The target was a methyltransferase of the YaeB/AF_0241 family, possibly a single domain of it, with this sequence: MITYKVNSIGTIYNNEKGAFIQLEAAYIPALRALDGFSHINVLWWFSDFDNTDFRSVLETEQPYKNAPEKMGIFATRSPVRPNPIALSVVEIINIDYMNGMIQIAYIDANDKTPILDIKPYTPSLDRVENPNVPDWCSHWPHSLEESASFAWENEFNF

The starting design was a 64-residue minibinder: SEVLKKFRNLLGTMASHPGMKAGEVIRRMYSEFPPEIQEFLDSLPNLEGLSARQILKKFMERFR

Folding the sequences together gives this model.
Amino acid sequence: MITYKVNSIGTIYNNEKGAFIQLEAAYIPALRALDGFSHINVLWWFSDFDNTDFRSVLETEQPYKNAPEKMGIFATRSPVRPNPIALSVVEIINIDYMNGMIQIAYIDANDKTPILDIKPYTPSLDRVENPNVPDWCSHWPHSLEESASFAWENEFNF
Amino acid sequence: SEVLKKFRNLLGTMASHPGMKAGEVIRRMYSEFPPEIQEFLDSLPNLEGLSARQILKKFMERFR
């Protein structure tokens, strides 16, 4: 089995002062020219789910009311998955280039969570104009902004 | 148990939705949960302020 080495490049701080990405000093130069992008893709590590039991999970049972009775974990974005890598699109509030700190609007990550990589969000790479999804989720919001006001309690199956 | 497994899967699914205030969503779903789950949720201080990942972590600690 082939394994690959990935280094943490920084840490998410998520507390009463706000949400921040603090880069390790060695990676601060990589922020050059990030100014002007309103959003970034953040790849981060679900540290609390990095164990053998969670990483062996390949399927989940009907997480949404109209979904198939069983779904493969790759059809979900659950942190309970073979490689506990999260992908979040986040809004940049401010970049402190001197200290290597990015203030962001929101991220659903615990305080002191390590990050693996940052990529700018660009429509040319990240937006599919007319994606298809299965019928059972075809009524879901079409943007991150609309998701915040959607009645998700009506979608989850329990 | 099947109920506990089902709730764990629900929390994992909720953690996959960016921008969701999971504690608030769970509060609105409270009456749909059986007593075993309601008791767990009642034990959590400040449920509405918790993320899905925080709730899932506490769930796994309780029912490991």

The site on the target was rich in aromatic side chains. Its loops presented F46, F49, Y64 and Y106 alongside P63, the stretch from R77 to V80, and the acidic D108. Toward the C-terminus lay helical L144, W152 and E153, followed by F156 and F158. The binder met this surface with helix 1, the loop after it, helix 2 and the region around helix 4. All structures and binding effects described here were computed, not measured. Each step applied one or two swaps to the best design so far, the incumbent, and was judged against it.

The first step combined L10F and T13D in helix 1, and the ranking was essentially unchanged. Binder L10 had rested against target F156 and F158, and binder T13 against target P63, Y64 and F156. The swaps put a larger ring and a negative charge beside this mostly nonpolar surface, but the variant could not be placed reliably, so its contacts were unknown. The starting design was retained.

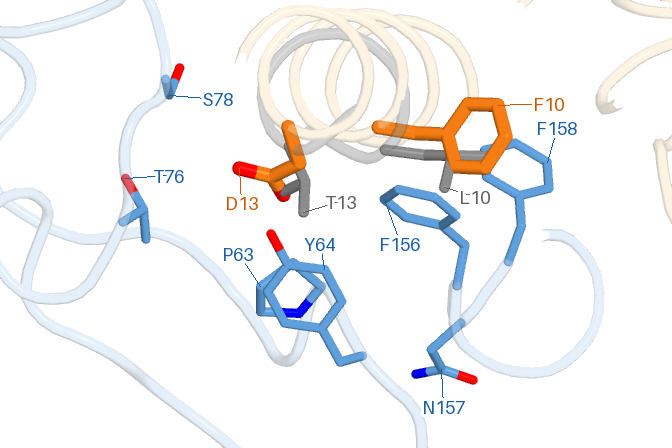
L10F and T13D near target P63, Y64, F156 and F158, with old side chains in gray, new ones in orange and target residues in blue. Only one of the repeated predictions is pictured each time, with dashes for its possible hydrogen bonds; the text goes by what most predictions agree on, which may be fewer bonds.

F7Y, in helix 1, and S51K, in the loop before helix 4, together ranked worse. Binder F7 had lain against target F158, while binder S51 had hydrogen-bonded to target D108. Lysine might have been expected to suit that aspartate, but no dependable pose emerged, and the loss could not be assigned to either swap.

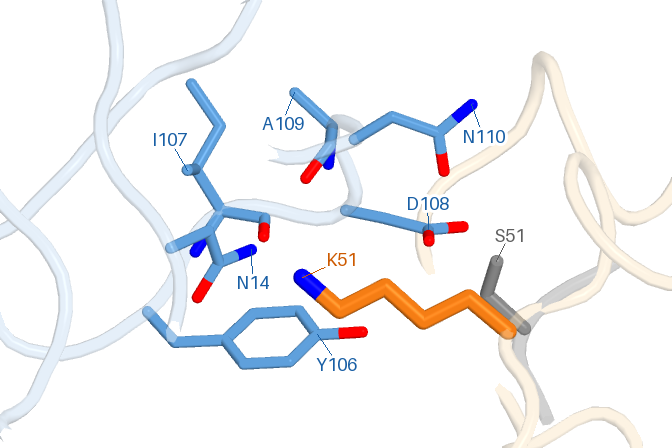
S51K near target Y106, D108 and N110, with the variant superimposed on the earlier design's pose.

The pair M14W and H17V also underperformed in silico. Binder M14, in helix 1, had touched target F156. In the following loop, H17 had hydrogen-bonded to target Y64 amid the rings of W140, W152 and F156. Valine could not make that bond and tryptophan needed more room than methionine, although the variant's pose was too uncertain to confirm either explanation.

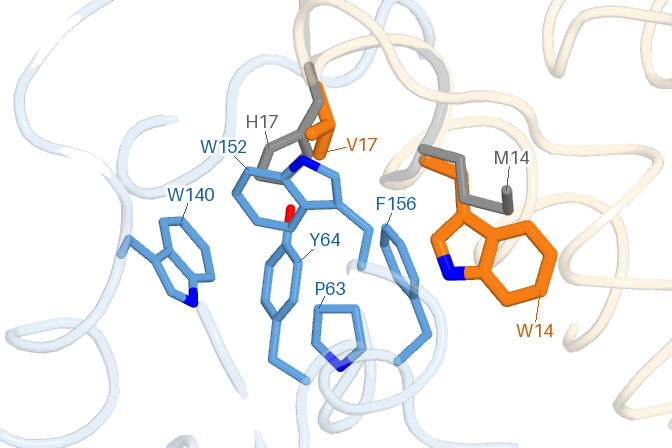
M14W and H17V beside target Y64, W140, W152 and F156.

With G12I in helix 1, predicted binding was stronger. The glycine had only grazed target S78 and P79, whereas isoleucine packed against P79 and V80, probably by filling empty space with a nonpolar side chain. Binder S16 gained a hydrogen bond to the backbone of target S78, while binder V25 and M29 lost contact with target F156. This variant became the incumbent.

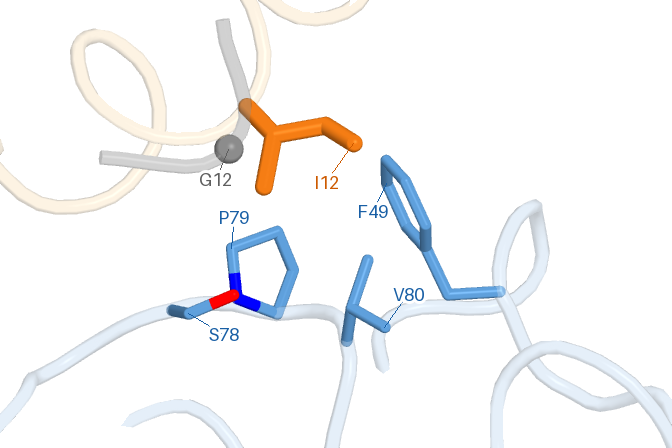
G12I beside target F49, S78, P79 and V80.

The loop swap H17Y caused the modelled interface to deteriorate. Tyrosine still reached target W140 and W152, but it lost the histidine's hydrogen bond to Y64 and its packing against Y64 and F156. Taken with the earlier valine variant, this suggested that the position needed the particular size and hydrogen-bonding geometry of histidine.

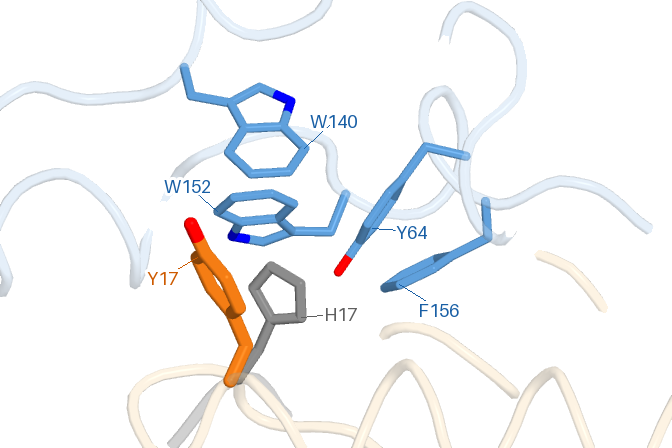
H17Y among target Y64, W140, W152 and F156.

F7V and L10M, both in helix 1, made no appreciable difference to the ranking. Methionine preserved the leucine's contacts with target F156 and F158, whereas the shorter valine no longer held F158. Binder P34 also left that ring, and binder V25 picked up target W152. The exchange appeared to balance out, and neither swap was kept.

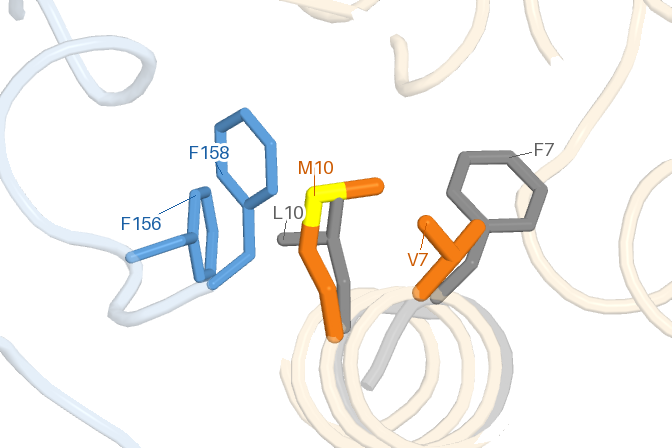
F7V and L10M next to target F156 and F158.

Combining F7N with R28Y produced a large predicted loss. Binder R28, in helix 2, had packed against target E153 and formed a salt bridge with it. Tyrosine removed that positive charge, while asparagine put a polar group where the binder had met target F158. Either could have contributed, but no trustworthy pose was available to distinguish them.

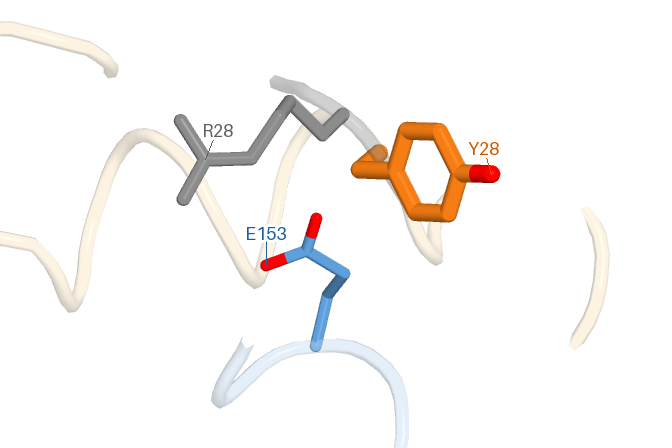
R28Y beside target E153.

G19E, in the loop after helix 1, and R53M, in helix 4, jointly outperformed the incumbent in silico. Binder G19 had scarcely reached target Y106, and the new glutamate lay against target L144. Binder R53 had contacted target W44, A109 and N110 and formed a salt bridge with D48. Methionine instead packed against F46, F49 and D108, with backbone hydrogen bonds to D108 and N110. A flexible nonpolar chain plausibly suited the two phenylalanines, though the contributions of the swaps were not separated. Both were carried forward.

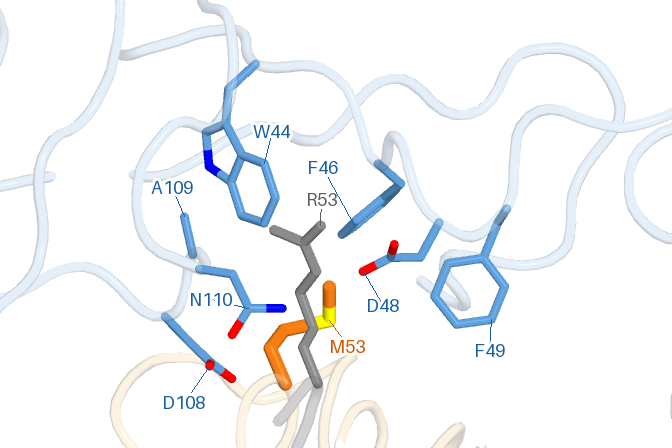
R53M among target W44, F46, D48, F49, D108 and N110.

The next step, R28D with Q54R, was neutral in the prediction. At binder position 28, the salt bridge to target E153 gave way to two neighbouring negative charges. In helix 4, position 54 went from a glancing contact with target N110 to a backbone hydrogen bond. The effects may have cancelled, or the salt bridge may have mattered little. The incumbent stood.

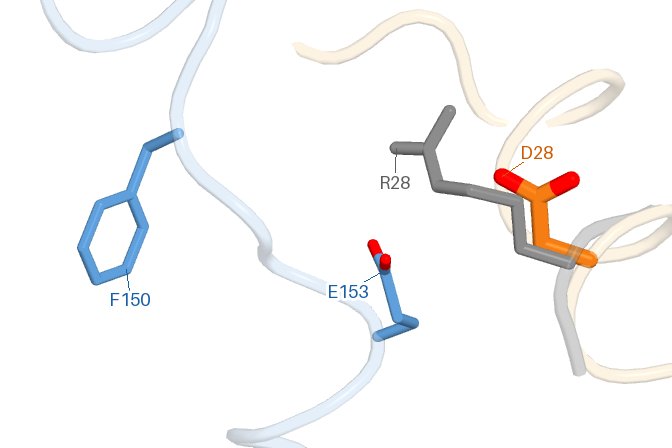
R28D near target F150 and E153.

Predicted binding was weaker after M29Q in helix 2. Glutamine packed against target E153 just as methionine had, so the local contact did not explain the result. Elsewhere, binder P18 gained contacts with target Y106 and D108, but binder R28 stopped packing on E153 and binder M53 lost its backbone bond to D108. The methionine may have helped hold the binder in register.

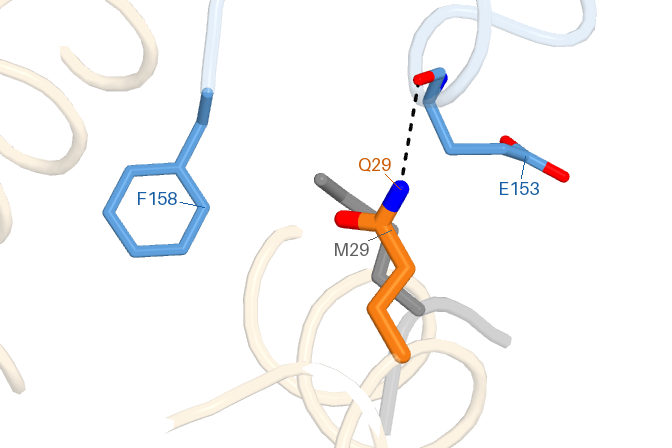
M29Q near target E153 and F158.

P18G, in the loop after helix 1, ranked better and was adopted. Proline and glycine alike made only marginal contact with target Y106 and D108, so no new interaction accounted for the gain. Releasing the backbone constraint of proline may have let the loop settle more comfortably.

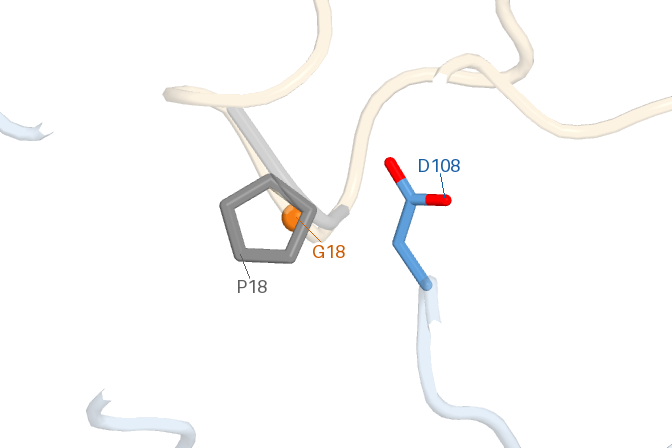
P18G near target D108.

F7A left the ranking about where it was, and the incumbent remained. Alanine only brushed target F158, which the phenylalanine had packed against. The binder's ring at this helix 1 position therefore seemed dispensable, perhaps because other binder residues also covered F158.

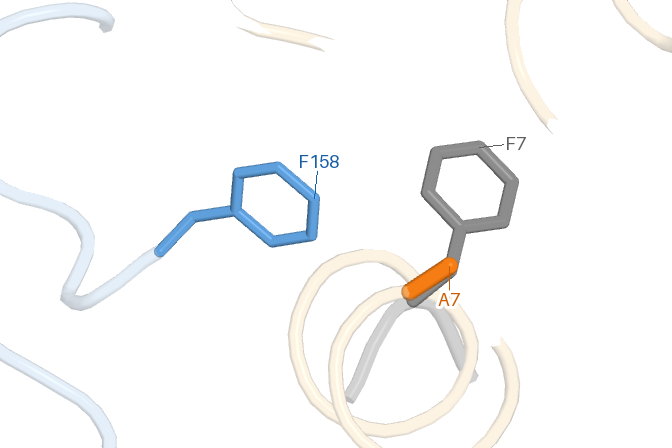
F7A beside target F158.

The modelled interface deteriorated sharply with M29F and A52I. Phenylalanine maintained the helix 2 contact with target E153, while isoleucine in helix 4 lost even the alanine's faint touch on target D108. Binder S16 and S51 lost their hydrogen bonds to target S78 and D108, respectively, and binder E19 left target L144. Such scattered losses suggested that added bulk had shifted the binder, without showing which swap was responsible.

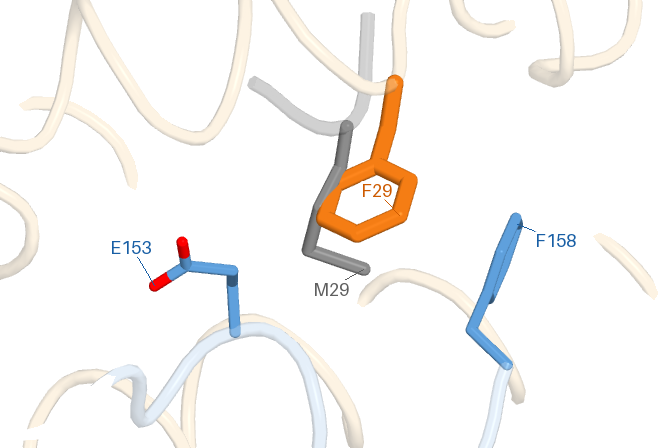
M29F near target E153 and F158.

F7V paired with A52E ranked worse. This time the valine stayed in contact with target F158. The glutamate hydrogen-bonded to target Y106, packed on D108 and made a backbone bond to it, at the price of bringing like charges together. Binder S16 rearranged its bonding to target R77 and lost its bond to S78, and binder M53 left target W44. Binder M29 and K57 gained contacts with target F158 and D48, respectively, so the mixed changes pointed to no single cause.

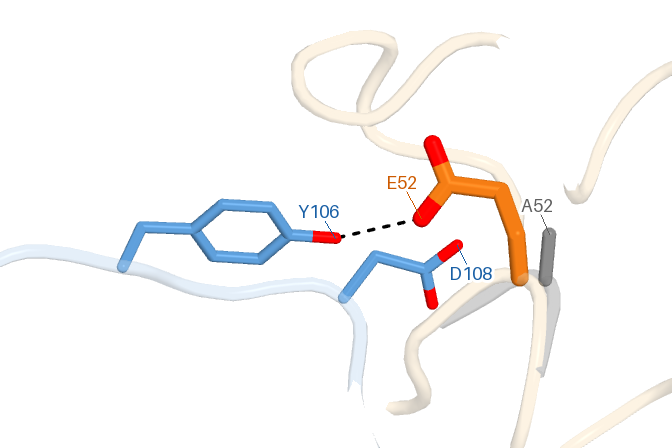
A52E beside target Y106 and D108.

F7Q alone gave a predicted loss. Glutamine made no lasting contact with the target, and binder M29 and E32 met target F158 instead, while binder M53 again lost target W44. Since alanine had been tolerated, the trouble probably lay in polarity more than in the missing ring. That reading also fitted the poor showing of the pairs containing tyrosine and asparagine here.

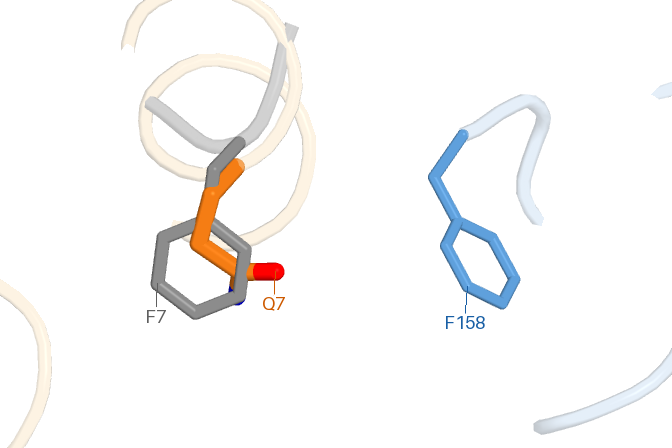
F7Q beside target F158.

L56M, in helix 4, neither raised nor lowered the ranking noticeably and was not retained. Both side chains packed on target F49, although binder M60 lost its contact with that ring. The position appeared to accept either of these similarly sized nonpolar residues.

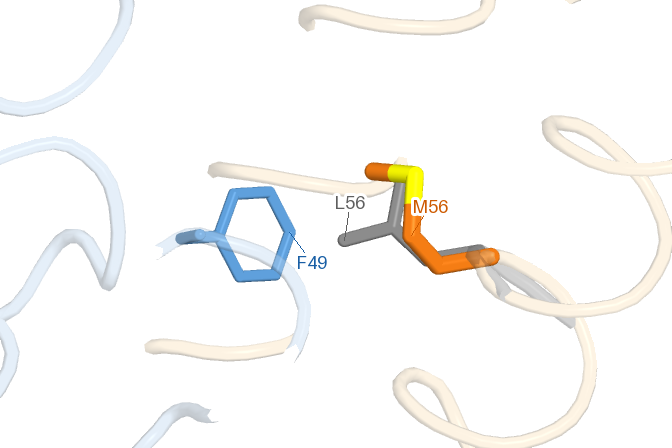
L56M against target F49.

K21I together with A52E improved the modelled interface. Binder K21, in the loop before helix 2, had lacked a stable partner, whereas isoleucine packed against target Y106. Binder E52 lay against target D108 despite their shared charge. Binder S16 exchanged its bonds to target R77 and S78 for a backbone bond to D108, and binder V25 regained target F156. Less favorably, binder H17 stopped packing on target Y64 and binder E19 approached the acidic target E91. Because A52E had earlier belonged to a losing pair, the new nonpolar contact was an attractive explanation, but K21I was never tested alone. Both swaps entered the incumbent.

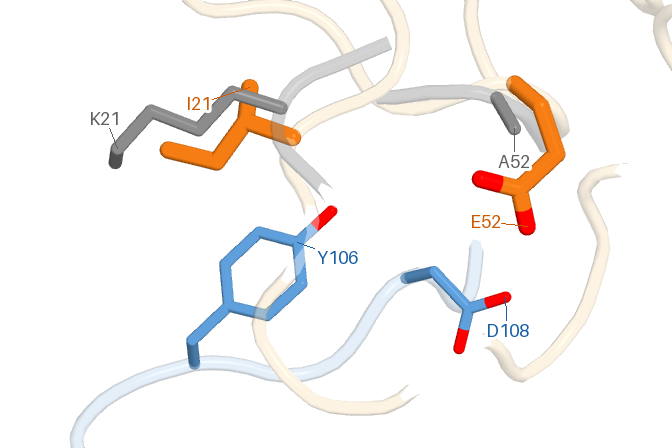
K21I and A52E beside target Y106 and D108.

M29K underperformed in silico. The lysine packed on target E153 and F158 but came close to the like charge of target K65. Binder K6 traded packing on F158 for a hydrogen bond to its backbone, and binder F7 and V25 lost target F158 and F156, respectively. Binder H17 recovered contacts with target Y64 and W140, evidently without compensating. As with glutamine and phenylalanine, replacing this methionine seemed to disturb the fit well beyond its own position.

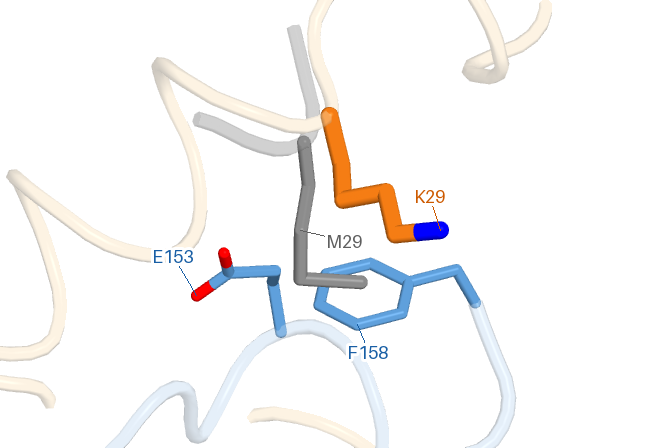
M29K near target E153 and F158.

P34M with E52D ranked far worse. Binder P34, in the loop after helix 2, had packed on target F158, and binder E52 on target D108. Losing the proline may have loosened that loop, and the shorter aspartate would have had less freedom to turn its charge away from D108. Both ideas remained conjecture, as the variant had no credible pose.

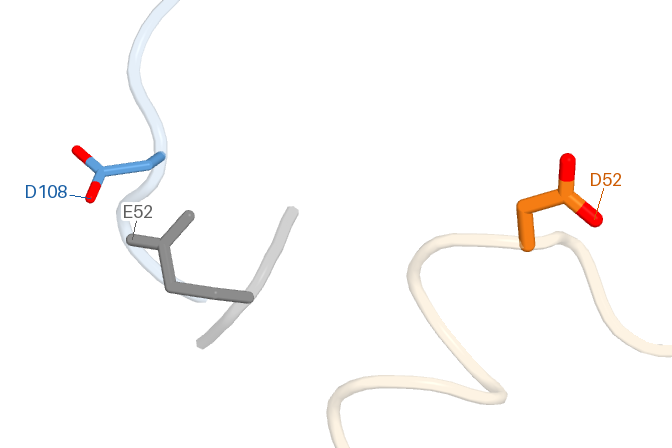
E52D near target D108, with the variant superimposed on the earlier design's pose.

The best design overall thus carried G12I, P18G, G19E, K21I, A52E and R53M. It ranked far better than the start, and its interface was predicted with confidence. Its sequence was: SEVLKKFRNLLITMASHGEMIAGEVIRRMYSEFPPEIQEFLDSLPNLEGLSEMQILKKFMERFR

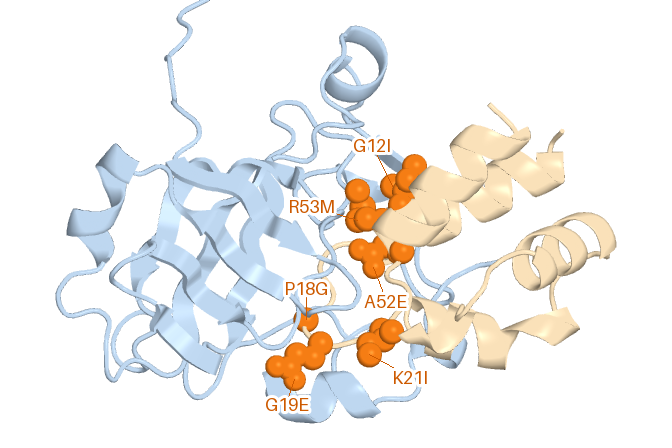
The final complex, with the target in pale blue, the binder in pale orange and side chains that differ from the start as orange spheres.

Overall, the predictions favored nonpolar side chains against the target's aromatic and proline-containing loops. Binder I12 covered target F49, P79 and V80, binder I21 met target Y106, and binder M53 and L56 shared target F49, although the swaps at 21 and 53 were tested only in pairs. Binder L10, T13, M14, M20 and V25 converged on target F156, while binder F7, L10, F33 and P34 surrounded target F158. Among polar contacts, the models favored histidine at binder position 17, bonded to target Y64, and the best design kept S16 and S51 bonded to target D108. The salt bridge from binder R28 to target E153 was less clearly needed.

The predictions also preferred glycine to proline at binder position 18, and methionine at 29 to every alternative tried. They argued against polar side chains at position 7 and against replacing H17, and, less certainly, against isoleucine or aspartate at 52 and the removal of P34. Nearby like charges were sometimes tolerated, so the better guide was to fill vacant space beside the target's nonpolar residues without displacing the contacts already in place.